Researcher: The site on ResA, a thiol-disulfide oxidoreductase from Sulfurihydrogenibium, mixes exposed hydrophobic side chains with lysines, tyrosines and polar backbone groups. How does a binder cover the greasy parts without stranding polar groups away from water?

The target sequence is MKKVFFLVLMLFSLSFSKEKTLLLDKFSNPVPLPSDKLIILNFMAYSCGHCMAEIPTIKKVLKEKEFEGKFIVIAFALDGKDNNFKDKDFPIYANNPKNQVLFPIFGTPTTYIINPSGKKLAVVYGALTEENLRKYLREALSKSASGRI

The starting minibinder, of 88 residues, is MRVKKTVNFIGGDGELIEYLESEGKAYAIVYDRRTGEIELYPISVEDFEESERQVREQQRKNPSLRPSPEEEREMERVREEAIRRYLQ

A model of the two together, with the target as the first chain:
Amino acid sequence: MKKVFFLVLMLFSLSFSKEKTLLLDKFSNPVPLPSDKLIILNFMAYSCGHCMAEIPTIKKVLKEKEFEGKFIVIAFALDGKDNNFKDKDFPIYANNPKNQVLFPIFGTPTTYIINPSGKKLAVVYGALTEENLRKYLREALSKSASGRI
Amino acid sequence: MRVKKTVNFIGGDGELIEYLESEGKAYAIVYDRRTGEIELYPISVEDFEESERQVREQQRKNPSLRPSPEEEREMERVREEAIRRYLQ
Repeated sequence: MKKVFFLVLMLFSLSFSKEKTLLLDKFSNPVPLPSDKLIILNFMAYSCGHCMAEIPTIKKVLKEKEFEGKFIVIAFALDGKDNNFKDKDFPIYANNPKNQVLFPIFGTPTTYIINPSGKKLAVVYGALTEENLRKYLREALSKSASGRI
Repeated sequence: MRVKKTVNFIGGDGELIEYLESEGKAYAIVYDRRTGEIELYPISVEDFEESERQVREQQRKNPSLRPSPEEEREMERVREEAIRRYLQ
């Protein structure tokens, strides 16, 4: 009786773990996702001029009243050797190539907007402007309000 | 195992990546050309379908994002090795 119960419990546990999309840093540590915000998932490189140039734009737009408190930035540097959290408004992880399995990119910068379960609400290839970022943020909020959160 | 659907592309860091689906299961293969490392990751069929659509759309818009015929042949060899190593 106990052996059959343990087997069923193990099988149930295996099927339950599918719901969380994992992002990893370069050291294969899970990167935590907040449960109560949408995520600006930014794939970049320190050597990428457009990547570095768009950071002030992203931070500025996310502080606007329309968006404040609704989003968090999680960035991954393809050329990062260590995690860099000196800017608390733009934490930069060292990237793990496994992240590109679920989040394909074709250059930097590439920005996804995802919900806490990892659902893709938007993808933007190339540099962000204030105008296009506001557009994608509004789309993501609309999709989130109609289904979840 | 009999591979039913595949799509392959060059990743943003120069690696060869292939999504594949067979018999209701899906996988991603990552081949690091610098080190020769081959990794295989289980993924959901839903994630496969979303990622396949995303990759095919970008490759249609920009054909230079498609692997060369030589890179496709290399990825075929890598797929066979990955299946043998990780899936039997």

Modeller: All the structures and binding effects we discuss are computed predictions, not measurements. The binder starts with its strands against target K98, Q100, V101, P104 and F106, while its first helix reaches across L102, P104 and F106 to Y112, K120 and Y125.

Researcher: The start is our current lead. Its loop residue I43 grazes target V101 and L102, and E46 in helix 1 has no lasting contact. If I43M/E46I were built, would it bind better?

Modeller: Probably not; it is predicted to fall far short. No reliable pose emerges, so contacts cannot explain the loss.

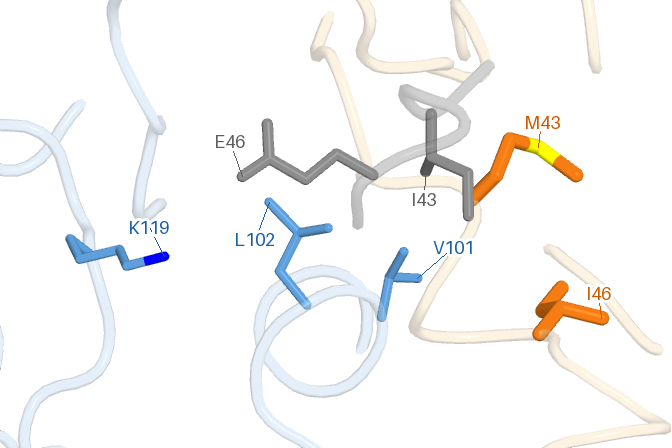
I43M/E46I is overlaid on the earlier design's pose, with old side chains gray, new ones orange, and target V101, L102 and K119 blue. In every panel, a dashed line is a polar contact in that particular model; the text counts only contacts that most of the models share.

Researcher: E50 in helix 1 rests against target K120. Is binding impaired by E50D?

Modeller: No, it is predicted to be preserved. D50 forms a salt bridge with K120, and binder D13 picks up target L78. A shorter acid seems adequate, but with no clear gain the edit is not kept.

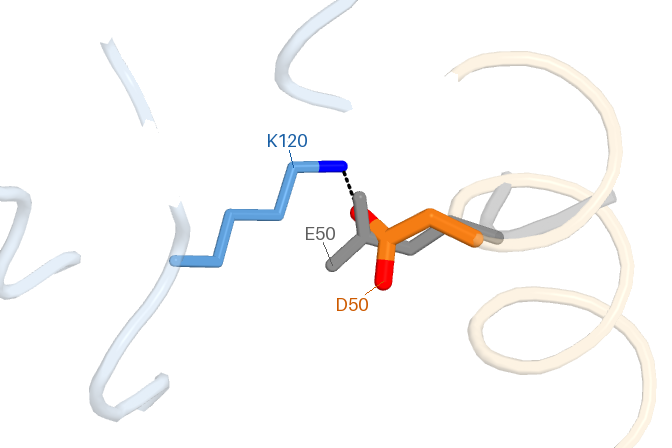
E50D is shown beside target K120.

Researcher: Y41 in strand 4 covers target K98 and V101. Q54 in helix 1 touches target P104 and Y112 and hydrogen-bonds to Y112, K120 and Y125. Does binding get worse or better with Y41H/Q54S?

Modeller: Much worse, the prediction says. H41 retains only V101, and S54 only the bond to Y125. Both smaller side chains probably lack reach, though their shares of the loss cannot be separated.

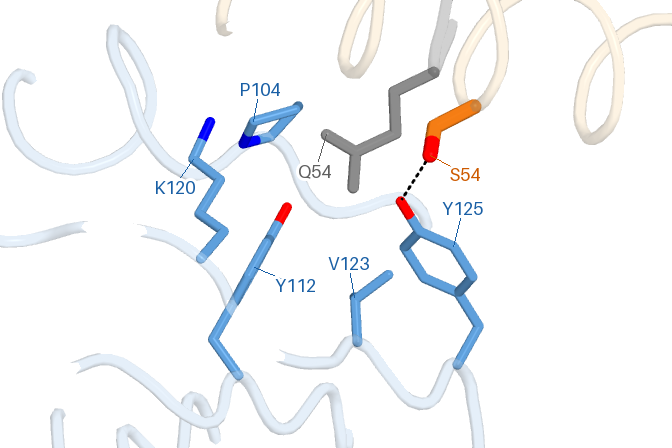
Q54S is shown with target P104, Y112, K120 and Y125.

Researcher: A28 in strand 3 sits against target V101, which Y41 also covers. Would A28M/Y41A be a gain or a loss?

Modeller: A large predicted loss. M28 still meets V101, as binder I43 and S51 now do, but A41 holds no stable contact. Uncovering target K98 or crowding V101 with methionine could be responsible.

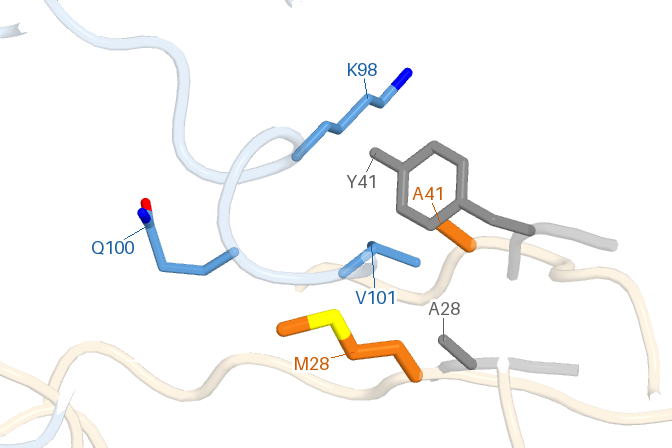
A28M/Y41A is shown with target K98, Q100 and V101.

Researcher: Q58 in helix 1 lies against target F106 and Y125. Does A28L/Q58F, which also replaces the alanine at target V101, damage the interface?

Modeller: Yes, predicted binding suffers badly. The design cannot be placed on the target with confidence, so excess bulk at either position is only a guess.

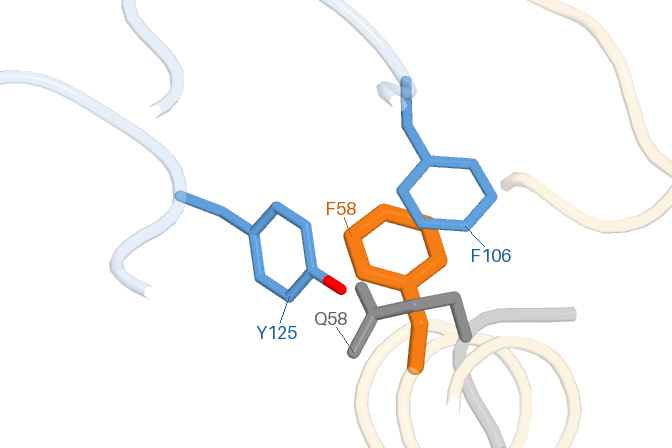
Q58F is shown with target F106 and Y125.

Researcher: D47 in helix 1 touches target L102, and Q54 bonds to target Y112, K120 and Y125. Would a D47Y/Q54F design beat the current lead?

Modeller: Probably not; it is computed to trail by a wide margin, with no trustworthy pose to inspect. Phenylalanine cannot make glutamine's hydrogen bonds, but either new ring might simply fit poorly.

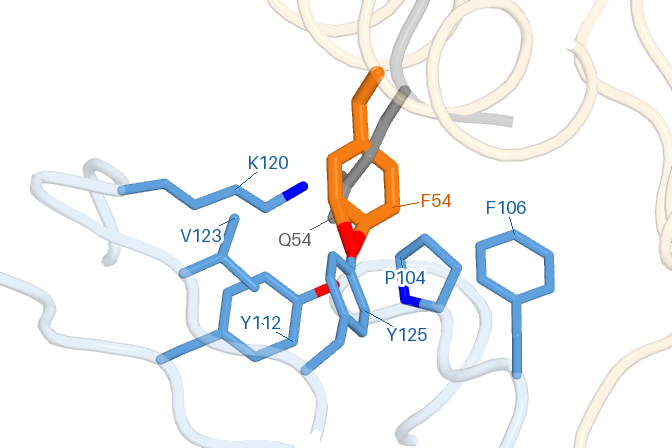
Q54F is shown among target P104, F106, Y112, K120 and Y125.

Researcher: F9 in strand 1 nestles against target P104 and F106. Is binding impaired by F9Y?

Modeller: Not at all; it is predicted to be enhanced, and this design becomes the current lead. Y9 keeps both contacts and hydrogen-bonds to the backbone of target Q100. Binder E39 also settles against target K98, and binder S51 bonds to the backbone of target V101. The added hydroxyl probably helps by satisfying a backbone group while the ring still covers the hydrophobic patch.

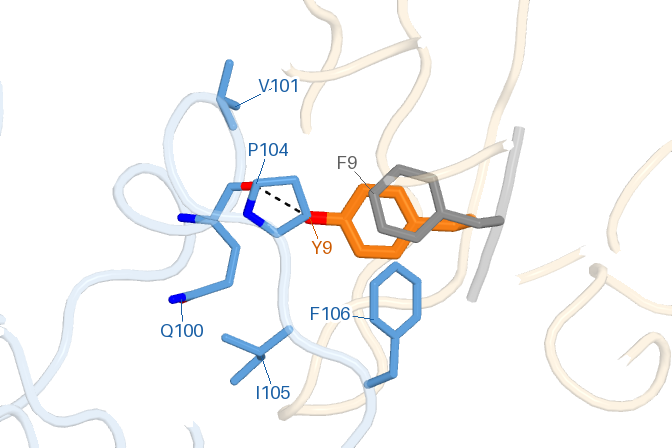
F9Y is shown with target Q100, P104 and F106.

Researcher: G11 in strand 1 has no lasting contact, while Y41 covers target K98 and V101. Does binding get worse or better with G11I/Y41L?

Modeller: Better, by the prediction, and both edits join the current lead. I11 reaches target P97 and Q100. L41 keeps K98 but not V101, and binder E39 no longer packs against K98. New hydrophobic contact from isoleucine may outweigh those losses, though neither edit is tested alone.

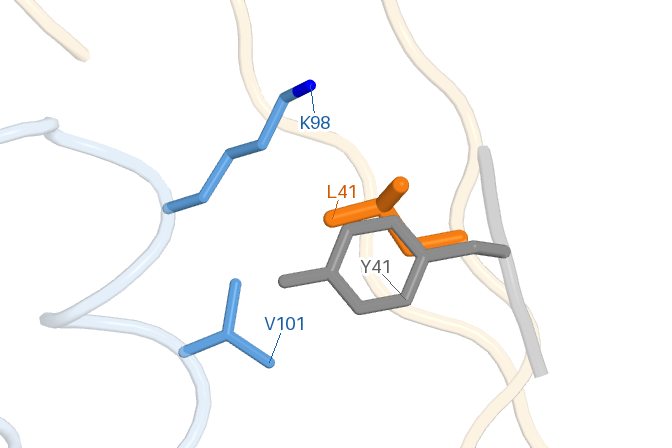
Y41L is shown with target K98 and V101.

Researcher: Loop residue L65 touches target F106, and Q54 still sits among target P104, Y112, K120 and Y125. Does Q54F/L65Y damage the interface?

Modeller: Yes, binding is expected to suffer greatly. Y65 stays on F106, but F54 touches only K120. Both designs containing F54 fare badly, which suggests that a rigid ring fits poorly there, although each carries another edit.

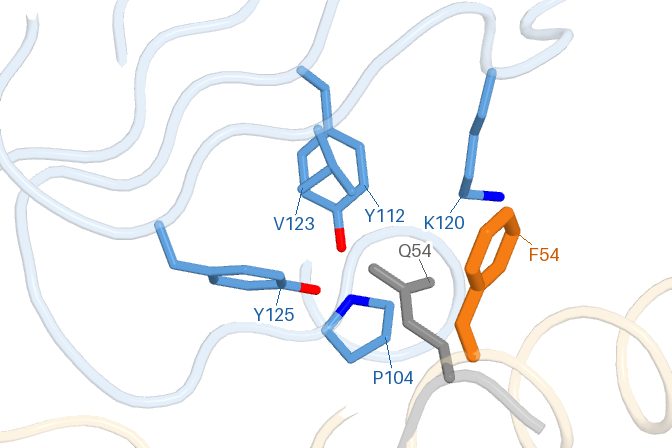
Q54F is shown with target P104, Y112, K120 and Y125.

Researcher: E39 in strand 4 has a salt bridge to target K98, and E80 in helix 2 has no stable target partner. Would E39D/E80P outdo the current lead?

Modeller: Probably not; they are predicted to be even, so neither edit is kept. D39 retains the bridge and lies against K98, suggesting that either acid serves. P80 stays off the target; proline can disrupt a helix, but no net cost shows here.

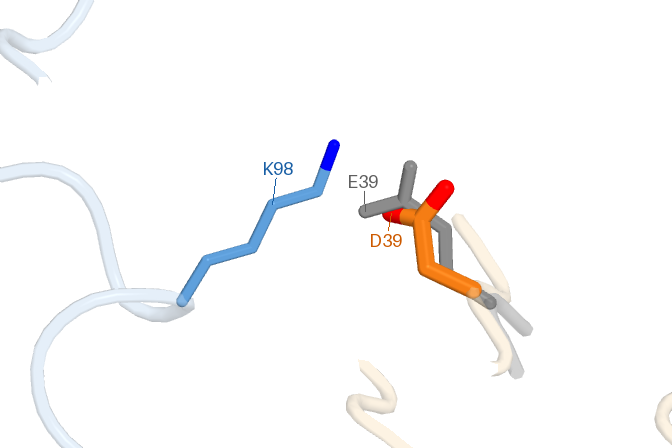
E39D is shown beside target K98.

Researcher: Y19 in strand 2 touches target V101 and hydrogen-bonds to the backbone of Q100 and V101. S51 in helix 1 also bonds to that valine's backbone. Is binding impaired by Y19F/S51V?

Modeller: No, modelled binding is preserved, and the current lead stands. Those hydrogen bonds vanish, but F19 stays on V101 and V51 meets target L102 and P104. Added hydrophobic contact may offset the lost bonds.

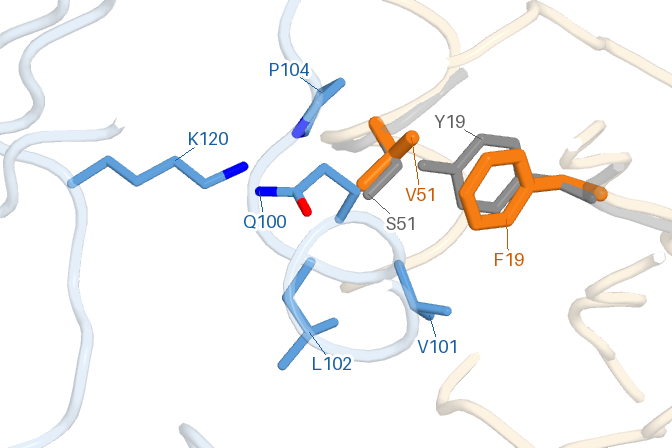
Y19F/S51V is shown with target Q100, V101, L102 and P104.

Researcher: D47 leans on target L102, and E50 on target K120. Does binding get worse or better with D47Q/E50L?

Modeller: Worse, according to the prediction. Q47 keeps L102, but L50 loses hold of the target. Removing two acids plausibly weakens attraction to this lysine-bearing surface.

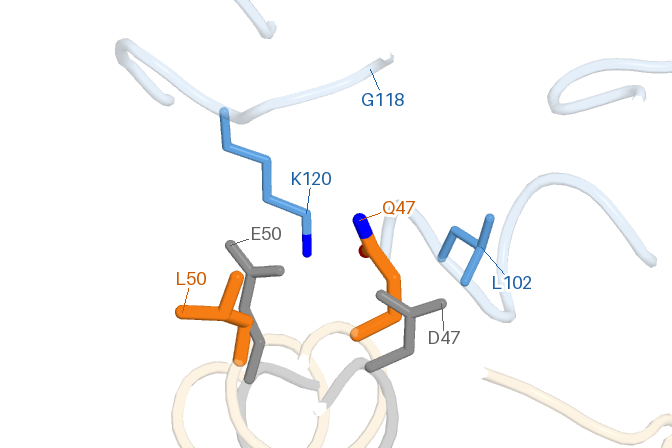
D47Q/E50L is shown with target L102, G118 and K120.

Researcher: E50Q/Q54E swaps the acid at target K120 with the amide bonded to target Y112, K120 and Y125. Would that be a gain or a loss?

Modeller: A predicted loss. Q50 only brushes K120 and E54 keeps just Y125, though binder I43 and S51 gain contacts with target V101 and P104, respectively. Net charge is unchanged, so the acid's placement seems to matter, perhaps because a charge is costly to bury at position 54.

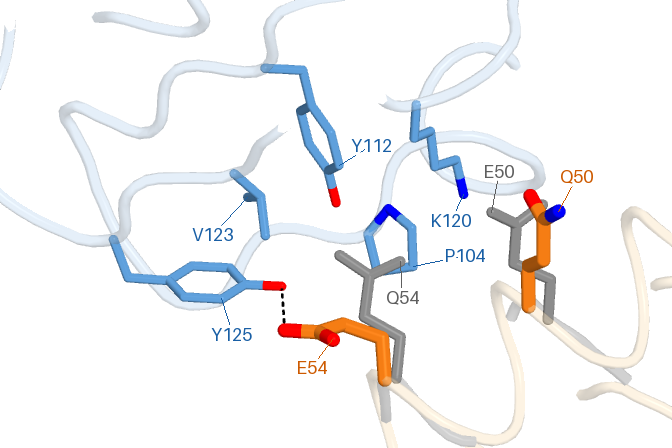
E50Q/Q54E is shown with target P104, Y112, K120 and Y125.

Researcher: S51 bonds to the backbone of target V101, and Q54 combines its hydrogen bonds with contact at target P104 and Y112. Does S51V/Q54M damage the interface?

Modeller: No, it is predicted to benefit binding, and both edits enter the current lead. V51 touches target L102, while M54 lies along P104, Y112 and K120. Flexible methionine may fit where a ring does not, with packing replacing hydrogen bonds. S51V brings no net gain alongside Y19F, which hints at a role for M54 without isolating it.

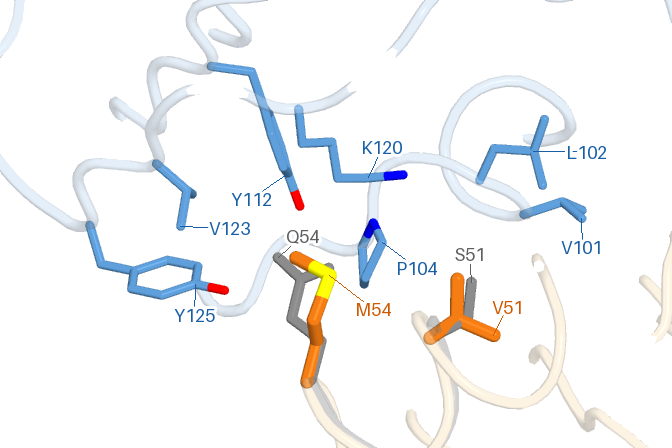
S51V/Q54M is shown with target V101, L102, P104, Y112 and K120.

Researcher: E15 in strand 2 touches target P97. If E15V were built, would it beat the current lead?

Modeller: Probably not; they come out even in the prediction, so E15 stays. V15 keeps P97. Binder I11 gains target I105 and binder V30 gains P97, while binder I17 loses target V101, changes that may cancel.

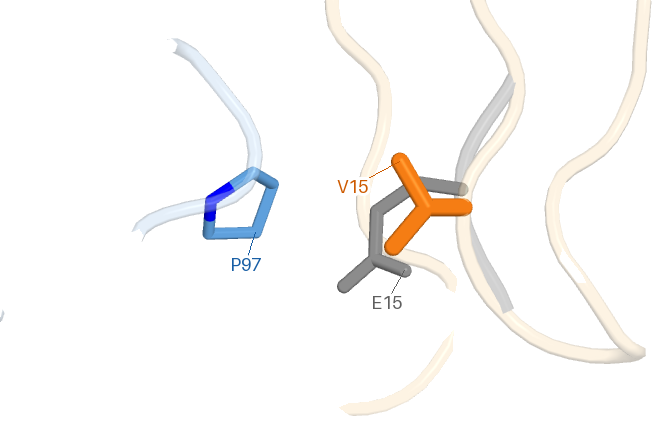
E15V is shown beside target P97.

Researcher: L65 rests on target F106 from its loop. Is binding impaired by L65F?

Modeller: No, it is expected to be preserved. F65 meets the same residue, and a ring apparently adds nothing over leucine, so the current lead is unchanged.

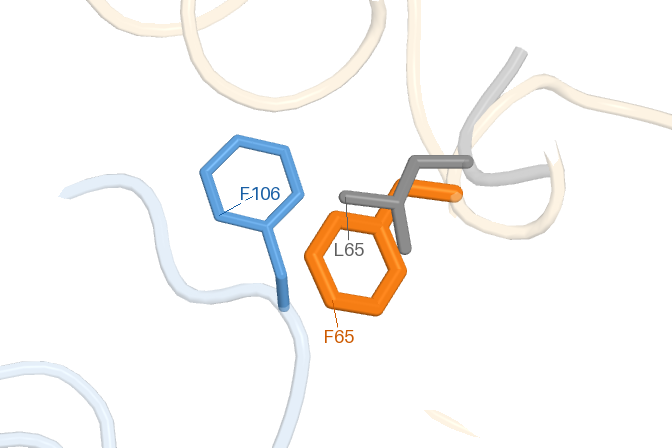
L65F is shown beside target F106.

Researcher: L41 lies against target K98. Does binding get worse or better with L41R?

Modeller: Most likely neither, as modelled, and L41 stays. R41 touches target V101 instead, and binder I11 gains target I105. Arginine's long carbon stem may stand in for leucine while its charge avoids the lysine.

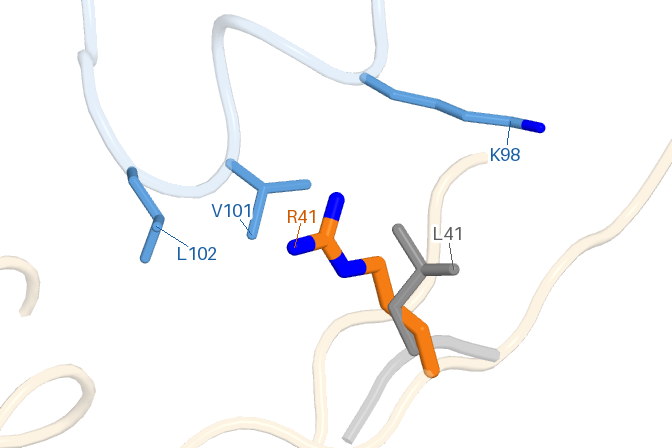
L41R is shown with target K98, V101 and L102.

Researcher: I17 in strand 2 presses against target Q100 and V101. Would I17A be a gain or a loss?

Modeller: A large computed loss. A17 makes no lasting contact, and binder Y9 loses its bond to the Q100 backbone. This single edit suggests that isoleucine both fills space at the target and steadies a neighbouring interaction.

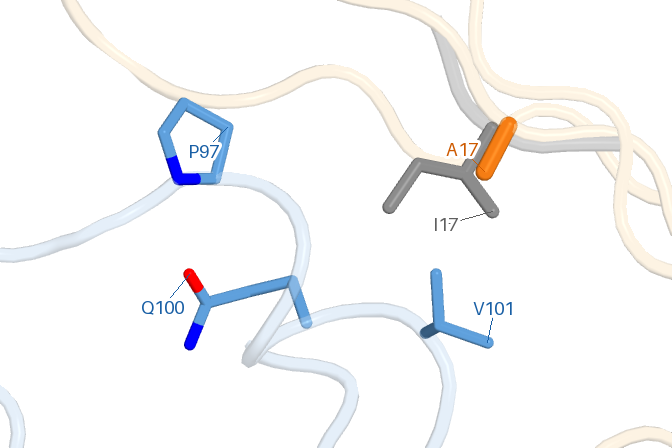
I17A is shown with target P97, Q100 and V101.

Researcher: E39 pairs with the charge of target K98, and D47 touches target L102. Does E39Y/D47V damage the interface?

Modeller: Yes, predicted binding suffers. Both positions keep their partners, but the salt bridge is gone. Binder I17 and V51 lose target V101 and L102, respectively, while binder I11 and V30 gain target I105 and P97. The lost charges or the shifted packing could account for it.

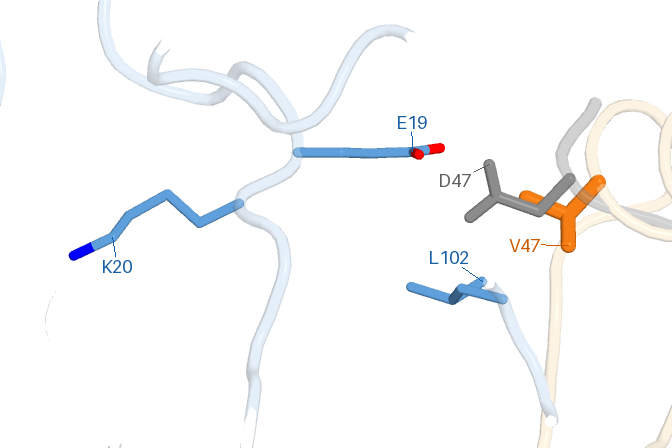
D47V is shown with target E19, K20 and L102.

Researcher: Which design is best overall?

Modeller: The one carrying F9Y/G11I/Y41L/S51V/Q54M. It is predicted to bind far better than the start, with a confidently modelled interface.

Its sequence is MRVKKTVNYIIGDGELIEYLESEGKAYAIVYDRRTGEIELLPISVEDFEEVERMVREQQRKNPSLRPSPEEEREMERVREEAIRRYLQ

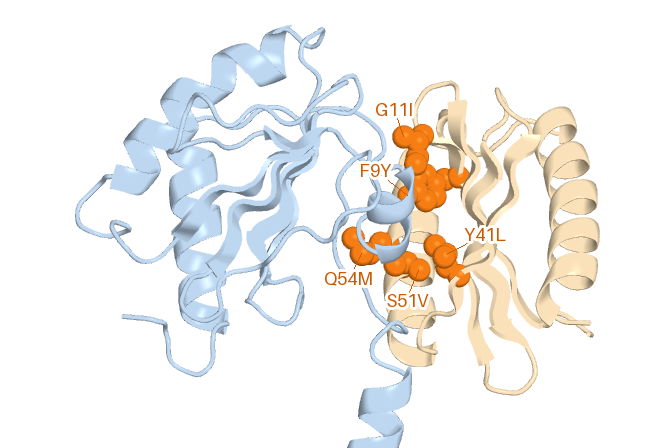
The whole final complex is shown with the target pale blue, the binder pale orange, and side chains that differ from the start as orange spheres.

Researcher: What does this target want from a binder?

Modeller: The predictions favor close hydrophobic cover from target P97 to F106, with polar partners for exposed backbone and lysines. The clearest evidence is for tyrosine at binder position 9, which adds a backbone hydrogen bond, and isoleucine at 17, which covers target Q100 and V101. They also favor I11 with L41, and V51 with a flexible, nonpolar M54, each supported as a pair. Binder Y19 and A28 cover target V101, while binder V55, Q58 and L65 surround target F106. Acids of either length suit positions 39 and 50, facing target K98 and K120. Position 41 tolerates arginine, and 65 phenylalanine.

The predictions argue against trimming I17 to alanine. Less certainly, because the edits come in pairs, they disfavor bulk at 28, alanine or histidine at 41, serine, glutamate or phenylalanine at 54, phenylalanine at 58, I43M/E46I, and removing the acids at 39, 47 and 50.